Engineer: The target is a CIA30 family protein from Flavobacteriales, possibly a single domain of it.

Target sequence: MIFSANAEENKNWSIVNDGVMGGLSKGYLESTANYMLFKGSVSTANYGGFTSAVLRFNPISVEPKQKVQLKLKGDGRSFQFRVKADSRESYSYITSFETNGDWQTITLPLSSFYPSFRGRTLQRPNFNHDILSEVTILIANKKNEDFELLISEISTVD

Starting minibinder: QLRRQFKREMQELAEEYQEEALELARVAQRAEQGDDDAEDYWRQWLAEADSDYDEDYDEDDNFYERVERVKSEIRRRFRRERQDILRRYFHQ

The two are predicted to dock like this:
């Protein structure tokens, strides 16, 4: 279990916006008993265009054949799900998922996460590590938009 | 078609700039939270980056001054690469 929404675990998420480079996007986190709400606005002004929610945790053991399972409700927009094996690594492993306006269970094979460093897909294998220590949900659809995503659970499954 | 190729190159550059901003924001956030390994993460990040903006010389910089210097270098690189693309397609 990576994340199960409750008052205590919801506090472990942090927002990372594009403002560090001058962007104007704003993300917000709101805690509820049954889900963590990630909402806000994305602006492409000033070479921005993203906001994200980051969860770091004590490393958990995984196998590359496992999958990440998300229980969430989006608003029809696309999001990226990113993982790091070691939170000190400079590169991320990335995939995308679509939302449909209803509660969904989405399954993302770890082996499908491709490596990226500073916006460049690396010439390296997809995720094949035996630990995870960080996940990120990011919205960056190259347009101005308001968004809402309710997240109840993130887990690893066989 | 040249117009589609130009548009694709410009989009790829914009995405690279956004990703660098995300990683810098993570470094700044970890340092703000008092994370003991924030400097190690920063050094690994720089070591894997182009040598044009190695952490350098100025031993007196605090962590946030180093972050601001790298931000300026990334912005300069973005502007330079954007101009290079424009020159290739529009002779500017």
């Amino acid at each position: 279990m990576i994340f199960s929404a409750n008052a205590e675990e919801n506090k472990n998420w942090s927002i990372v916006n594009d403002g560090v480079m001058g962007g104007l996007s704003k993300g917000y986190l709101e805690s509820t008993a049954n889900y963590m709400l990630f909402k806000g606005s994305v602006s492409t002004a000033n070479y921005g265009g993203f906001t994200s929610a980051v969860l770091r945790f004590n490393p958990i053991s995984v196998e590359p054949k496992q999958k990440v399972q998300l229980k969430l409700k989006g608003d029809g927009r696309s999001f990226q799900f990113r993982v790091k094996a070691d939170s000190r690594e400079s590169y991320s492993y990335i995939t995308s998922f679509e939302t449909n306006g209803d509660w969904q269970t989405i399954t993302l094979p770890l082996s499908s996460f491709y490596p990226s460093f500073r916006g460049r897909t690396l010439q390296r294998p997809n995720f094949n590590h035996d630990i995870l220590s960080e996940v990120t949900i990011l919205i960056a659809n190259k347009k101005n938009e308001d968004f809402e995503l309710l997240i109840s659970e993130i887990s690893t499954v066989d | 078609q040249l117009r589609r190729q130009f548009k694709r190159e410009m989009q790829e550059l914009a995405e690279e700039y956004q990703e660098e901003a995300l990683e810098l924001a993570r470094v700044a956030q970890r340092a703000e939270q008092g994370d003991d390994d924030a400097e190690d993460y920063w050094r690994q990040w720089l070591a894997e980056a182009d040598s044009d903006y190695d952490e350098d010389y100025d031993e007196d910089d605090n962590f946030y001054e180093r972050v601001e210097r790298v931000k300026s270098e990334i912005r300069r690189r973005f502007r330079r690469e954007r101009q290079d693309i424009l020159r290739r397609y529009f002779h500017q």

Analyst: All structures and binding effects here are computed, and would need experiments to confirm them.

Engineer: What happens to the binder with Arg30Ala+Ala49Glu?

Analyst: Predicted affinity holds steady. In helix 1, Arg30 hydrogen-bonds to the target's Ser87 backbone but sits against its similarly charged Arg56; alanine gives up both. In helix 2, Glu49 gains a salt bridge to target Arg118, while binder Tyr41 loses its bond to target Lys84. Gains and losses may cancel.

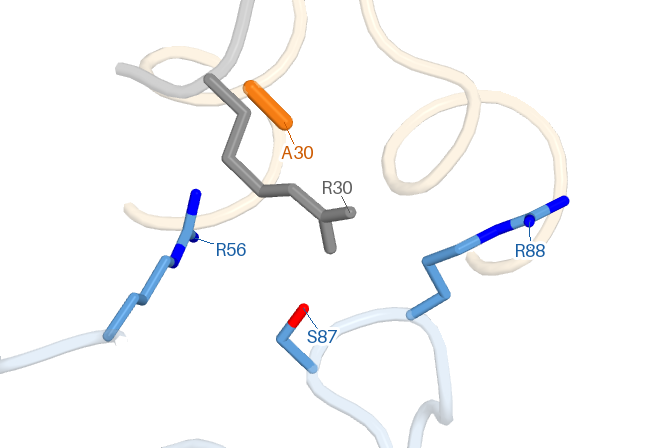
Arg30Ala near target Arg56, Ser87 and Arg88, with the old side chain gray, the new one orange and target residues blue. These views use one predicted model apiece and draw its polar contacts as dashes; the text follows the consensus of the predictions, so the two can differ.

Engineer: And Glu19Pro+Gln29Met+Tyr41Phe?

Analyst: Predicted affinity falls, with no reliable pose. The replacements lack the groups that link Glu19 to target Arg82, Gln29 to the target's Ile15 backbone and Tyr41 to target Lys84. Proline could also distort helix 1.

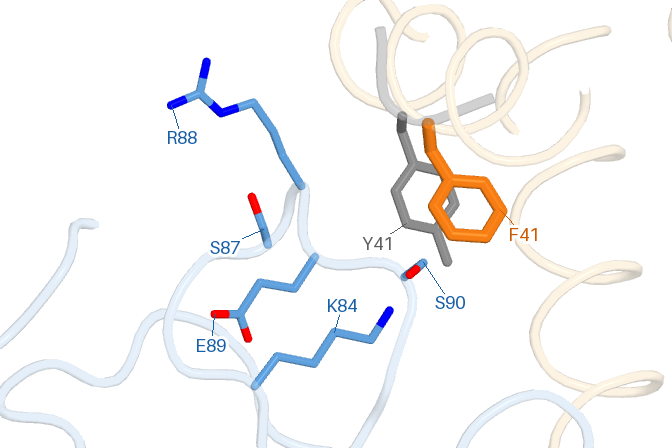
Tyr41Phe on the earlier pose, near target Lys84 and Arg88.

Engineer: What about Trp45Gln+Arg77Tyr?

Analyst: There is little change in predicted affinity. Helix 2 trades tryptophan's packing on target Ser90, Phe117 and Arg118 for a hydrogen bond to Arg118. Tyr77 removes a helix 4 positive charge near target Arg118 and Arg120, which may compensate.

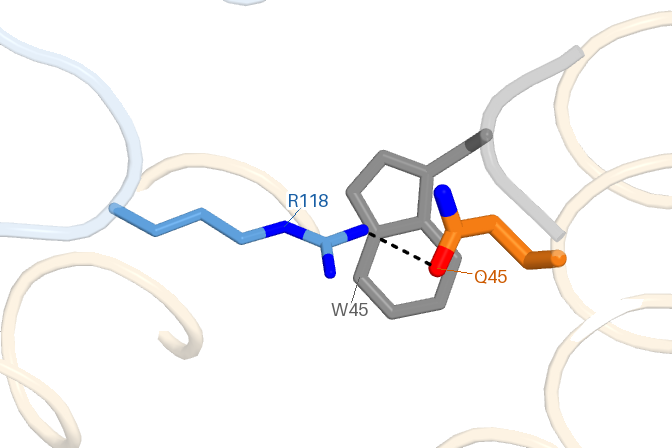
Trp45Gln beside target Arg118, with the old binder laid onto the new pose.

Engineer: How does Glu15Asp+Lys71Arg fare?

Analyst: Predicted affinity stays level. Both charges are preserved: Asp15 keeps the salt bridge to target Lys142, and Arg71 in helix 4 still rests on target Val20 and Met21, though without lysine's bond to the Val20 backbone.

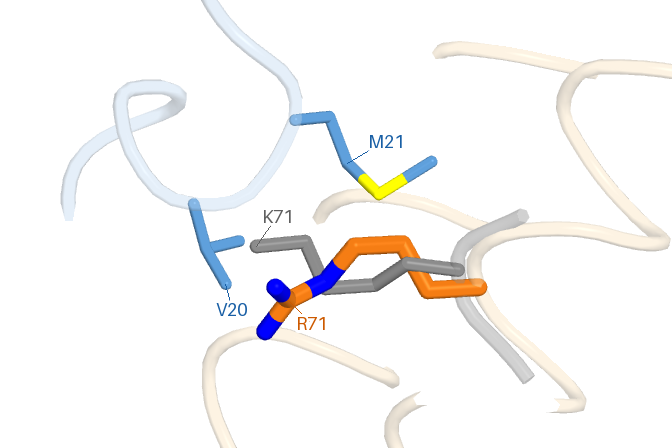
Lys71Arg beside target Val20 and Met21.

Engineer: Next is Leu22Asn+Arg30Gln.

Analyst: Predicted affinity falls, and the binder's placement becomes uncertain. Leu22 in helix 1 lies against target Phe50 and Leu138, a greasy patch that probably suits a polar amide poorly. Arg30 changes too, so the cause isn't isolated.

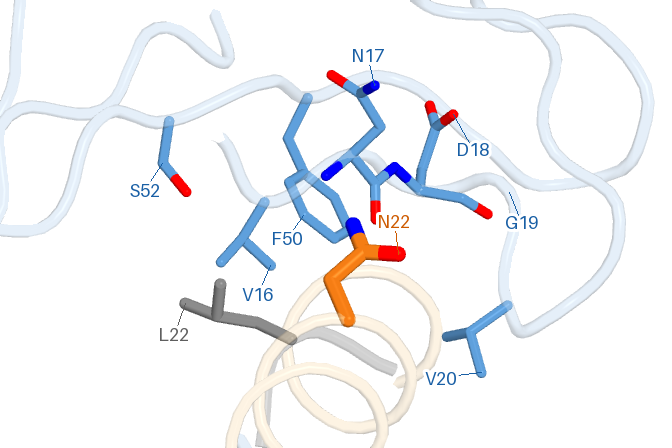
Leu22Asn on the earlier pose, near target Val20 and Phe50.

Engineer: What does Glu16Leu+Glu48Tyr do?

Analyst: It leaves predicted affinity about where it was. Position 16 trades a salt bridge with target Arg120 for packing on Gly119. Tyr48 in helix 2 drops a hydrogen bond to target Ser90 and spreads over Phe117, Arg120 and Leu122. The exchange appears roughly even.

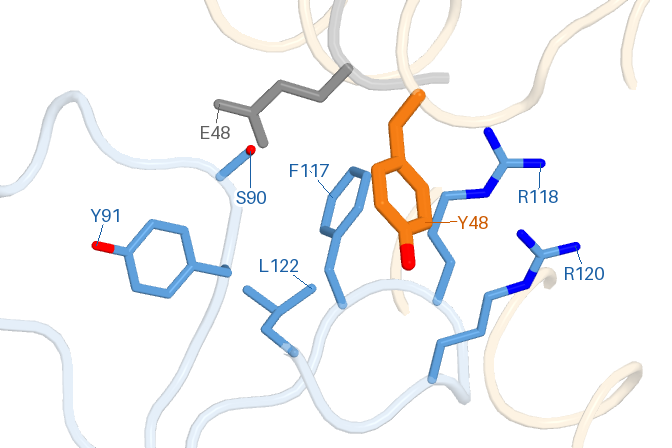
Glu48Tyr near target Ser90, Phe117, Arg120 and Leu122.

Engineer: And Ala25Arg+Trp45Tyr+Tyr53Asp?

Analyst: Predicted affinity falls, without a dependable pose. Ala25 in helix 1 sits against target Val20, where arginine may not fit. Trp45 and the loop residue Tyr53 both pack on target Arg118, so that contact could suffer too.

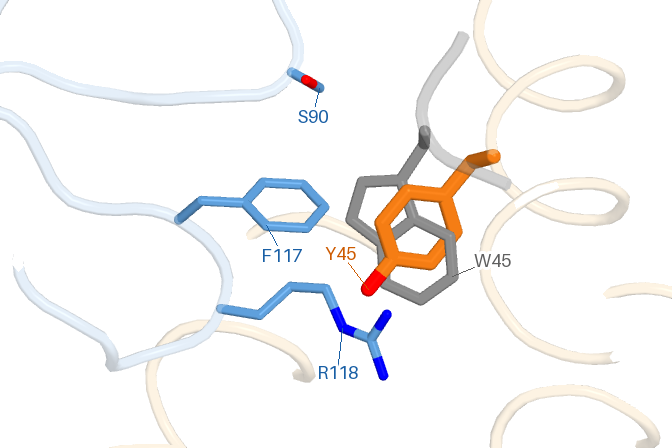
Trp45Tyr on the earlier pose, near target Ser90, Phe117 and Arg118.

Engineer: How about Gln11Ser+Gln29Glu?

Analyst: Predicted affinity hardly moves. Ser11 in helix 1 hydrogen-bonds to target Lys142 instead of packing on it. Glu29 leaves the target's Ile15 backbone for Ser14, Val16 and a salt bridge with Arg56. These new contacts bring no clear advantage.

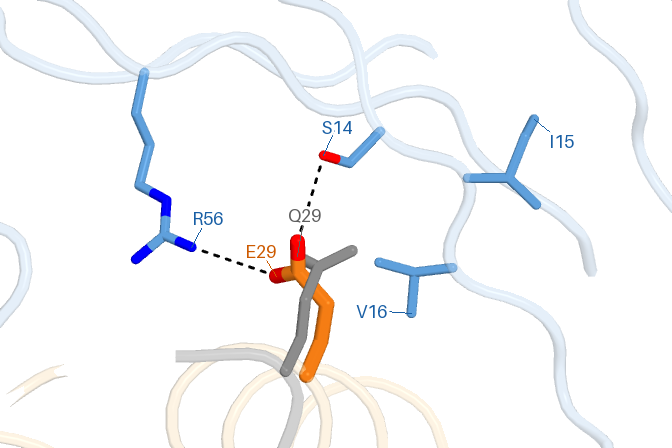
Gln29Glu among target Ser14, Ile15, Val16 and Arg56.

Engineer: What follows from Glu16Asp+Gln29Tyr+Lys71Leu?

Analyst: A fall in predicted affinity, and no trustworthy pose. Aspartate may be too short to reach target Arg120, tyrosine may crowd the strand around target Ile15, and leucine cannot make lysine's bond to target Val20.

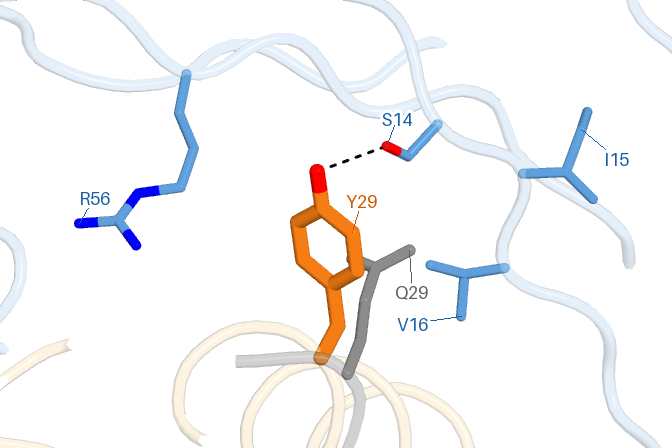
Gln29Tyr near target Ser14, Ile15, Val16 and Arg56.

Engineer: And Trp45Leu+Ala49Glu+Arg77Glu?

Analyst: Predicted affinity falls, and the pose is unresolved. Leucine offers less surface to target Phe117 and Arg118, but glutamine was tolerated there, as was Glu49 in another trial. Acids should suit the nearby target arginines, so the contacts don't explain this.

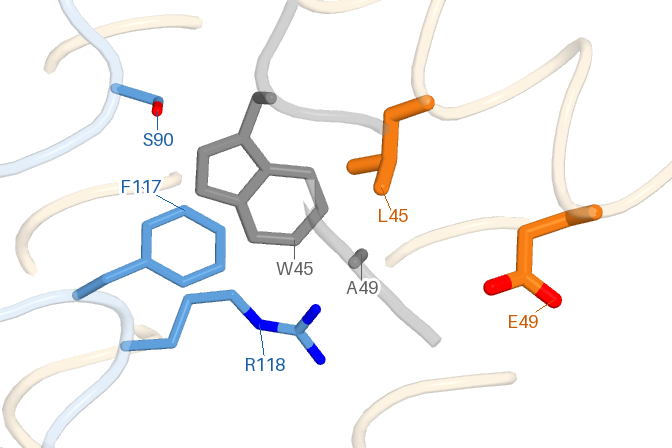
Trp45Leu+Ala49Glu on the earlier pose, near target Ser90, Phe117 and Arg118.

Engineer: What about Glu23Asp+Gln29His+Tyr41Leu?

Analyst: Predicted affinity rises, and this replaces the starting design as the incumbent. Asp23 in helix 1 exchanges a salt bridge with target Lys84 for a bond to the Arg118 backbone. His29 leaves target Ile15 to hydrogen-bond with Ser14 and pack on Val16. Leu41 stays against target Arg88 without tyrosine's bond to Lys84. Those Lys84 links therefore seem dispensable, though no single change can take the credit.

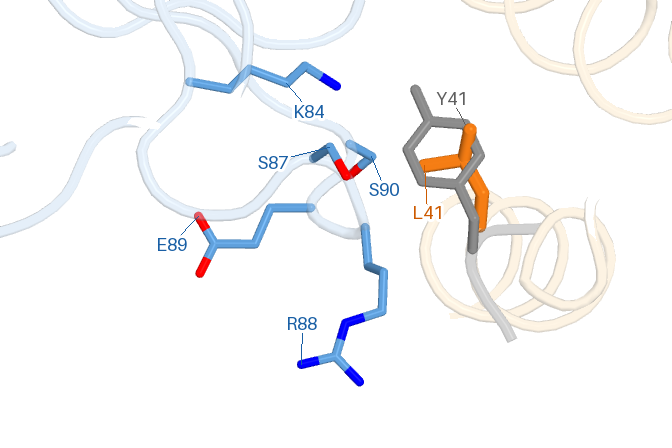
Tyr41Leu near target Lys84, Arg88, Glu89 and Ser90.

Engineer: On that incumbent, what does Gln18Met+Leu24Phe+Arg26Gln do?

Analyst: Predicted affinity rises, so all three helix 1 changes carry forward. Met18 replaces a bond to the target's Gly48 backbone with packing on Gly49 and Phe50. Phe24 rests on target Met21, which leucine only grazed. Gln26 loses a salt bridge to target Glu134 but removes a positive charge beside Lys84. Better nonpolar packing and less repulsion plausibly contribute.

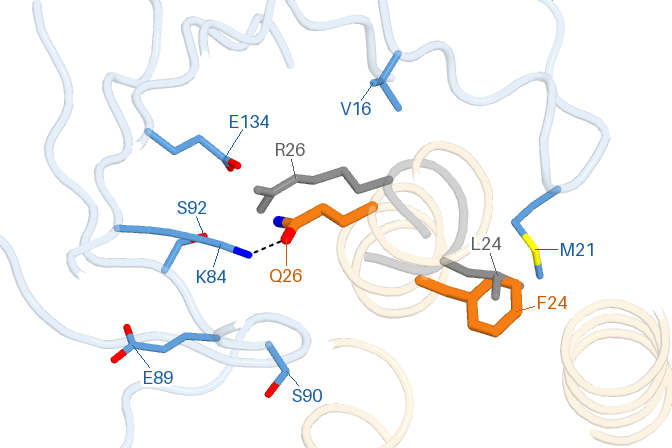
Arg26Gln+Leu24Phe near target Met21, Lys84 and Glu134.

Engineer: Next, Glu20Ser+Phe24Tyr+Arg30Tyr?

Analyst: Predicted affinity falls. Ser20 loses the salt bridge to target Arg118, and Tyr24 bonds to that arginine instead of packing on Met21. Tyr30 lies on target Val54 and Arg56 but loses the Ser87 backbone bond. The new contacts apparently fail to cover those losses.

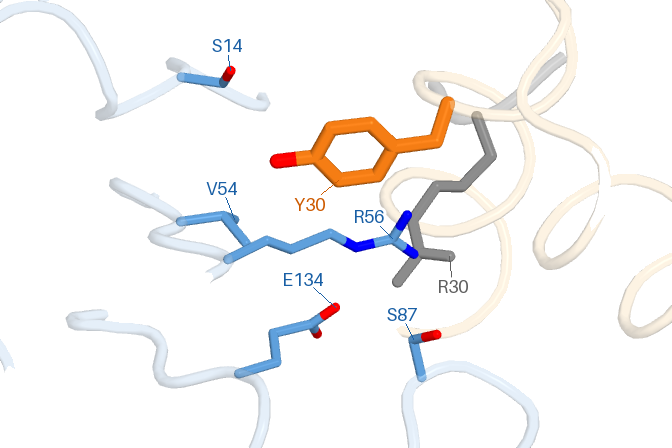
Arg30Tyr near target Val54, Arg56 and Ser87.

Engineer: And Leu22Ala+Arg77Gly?

Analyst: Predicted affinity rises, giving a new incumbent. Ala22 keeps target Phe50 while releasing Arg82 and Leu138, and Gly77 removes a positive charge near target Arg118. Binder Tyr17 gains a bond to the target's Tyr47 backbone, and binder Gln44 to those of Arg88 and Ser90. The binder may settle differently; less repulsion alone is a doubtful explanation, since earlier trials removing Arg77 brought no gain.

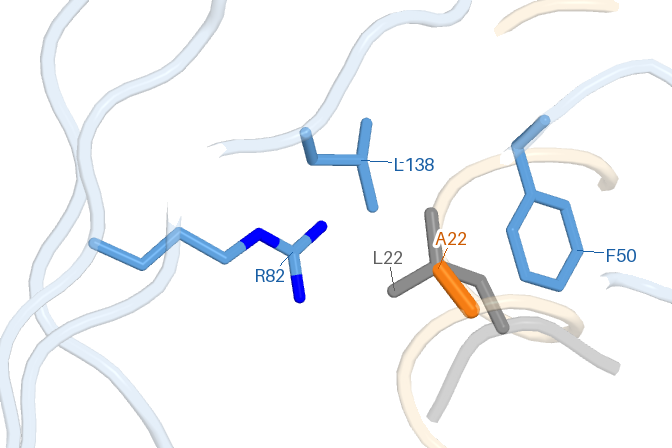
Leu22Ala near target Phe50, Arg82 and Leu138.

Engineer: What happens with Gln11Ser+Glu16Met+Trp45Phe?

Analyst: The prediction is that affinity rises, and this becomes the incumbent. Ser11 bonds to target Lys142, where glutamine no longer has a lasting contact. Met16 packs on target Gly119, which glutamate only brushed. Phe45 preserves the packing on target Phe117 and Arg118 and the backbone bond to Arg118. Ser11 appeared earlier without a net gain, so context may matter.

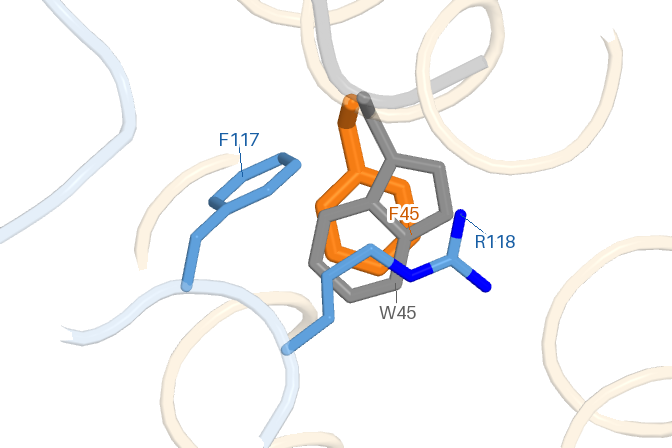
Trp45Phe against target Phe117 and Arg118.

Engineer: How does Asp40Glu+Leu41Trp+Phe45Asn fare?

Analyst: Predicted affinity falls sharply. Position 40 loses only a marginal contact with target Arg88, but Trp41 keeps just Ser90 of the target's Arg88 to Ser90 loop, and Asn45 scarcely reaches target Phe117 and Arg118. Binder Gln44 also loses its bonds to the loop's backbone. A bulky residue at 41 and a small polar one at 45 probably unseat helix 2.

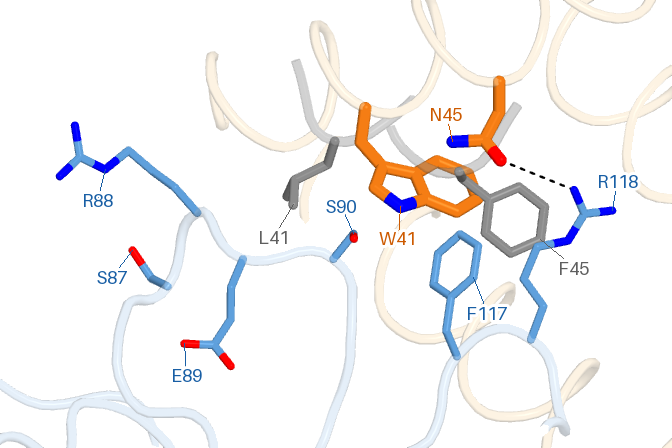
Leu41Trp+Phe45Asn near target Arg88, Ser90, Phe117 and Arg118.

Engineer: And Glu19Asn+Ala21Lys?

Analyst: Predicted affinity is essentially unchanged, so the incumbent stays. Asn19 keeps a bond to target Gln80 and swaps Ser116 for Arg82. Lys21 adds packing on target Phe50 and a bond to the Tyr47 backbone, while binder Tyr17 loses its own bond there. The contacts seem merely redistributed.

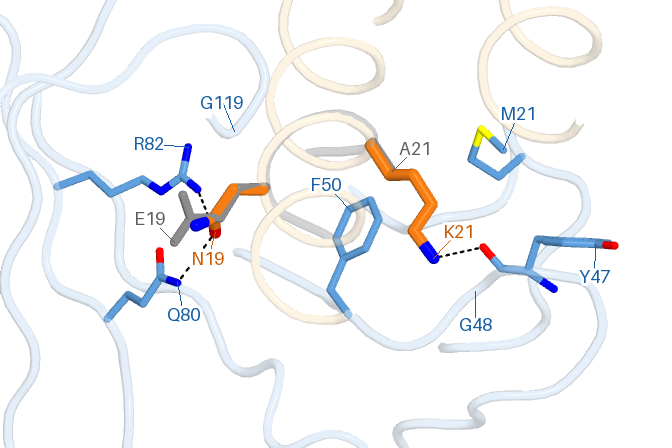
Glu19Asn+Ala21Lys near target Tyr47, Phe50, Gln80 and Arg82.

Engineer: What about Arg30Asp+Glu81Trp?

Analyst: Predicted affinity falls. Asp30 forms a salt bridge with target Arg56 but loses arginine's links to Ser87 and Glu134, and binder Gln26 loses its bond to target Thr136. That network may outweigh the charge match. Position 81 in helix 4 has no stable target contact either way, though tryptophan could affect the binder itself.

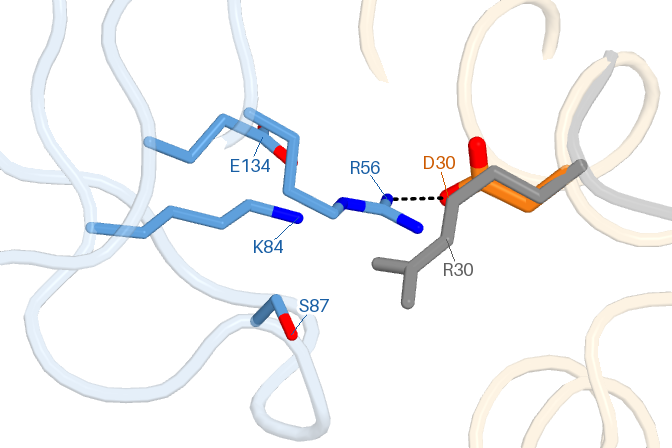
Arg30Asp near target Arg56, Lys84, Ser87 and Glu134.

Engineer: Which design comes out best overall?

Analyst: The incumbent that added Gln11Ser+Glu16Met+Trp45Phe. Its predicted affinity is far above the start's, and its interface is confidently modelled.

Final sequence: QLRRQFKREMSELAEMYMEEAADFAQVAHRAEQGDDDAEDLWRQFLAEADSDYDEDYDEDDNFYERVERVKSEIRRGFRRERQDILRRYFHQ

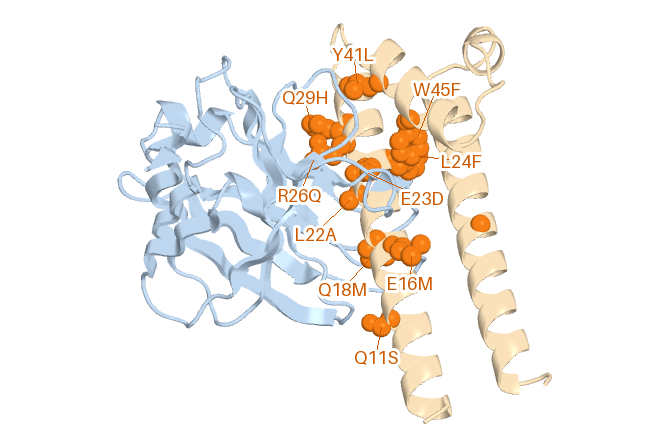
The final complex, with the target pale blue, the binder pale orange and side chains that differ from the start as orange spheres.

Engineer: So what does this target want from a binder?

Analyst: The predictions favor nonpolar cover for the target's Val20, Met21, Tyr47 and Phe50. Binder helix 1 supplies Tyr17, Phe24 and small alanines at 22 and 25, and helix 4 adds Ile74, Phe78 and the long chains of Lys71 and Arg75. Methionines at 18 and 16 lie on the target's glycine-containing loops. In helix 2, the favored arrangement is Leu41 and hydrogen-bonding Gln44 against the target's Arg88 to Ser90 loop, with an aromatic Phe45 on Phe117 and Arg118.

Binder acids at 15, 20, 23 and 35 meet target Lys142, Arg118, Arg82 and Arg56, respectively, while His29 rests on target Val16. Neutral residues are favored at 26 and 77, but Arg30 is worth keeping despite its positive neighbors.

The predictions argue against proline at 19, asparagine at 22, arginine at 25, tyrosine at 24, and tryptophan at 41 with asparagine at 45. Each came with other changes, so these cautions remain inferences.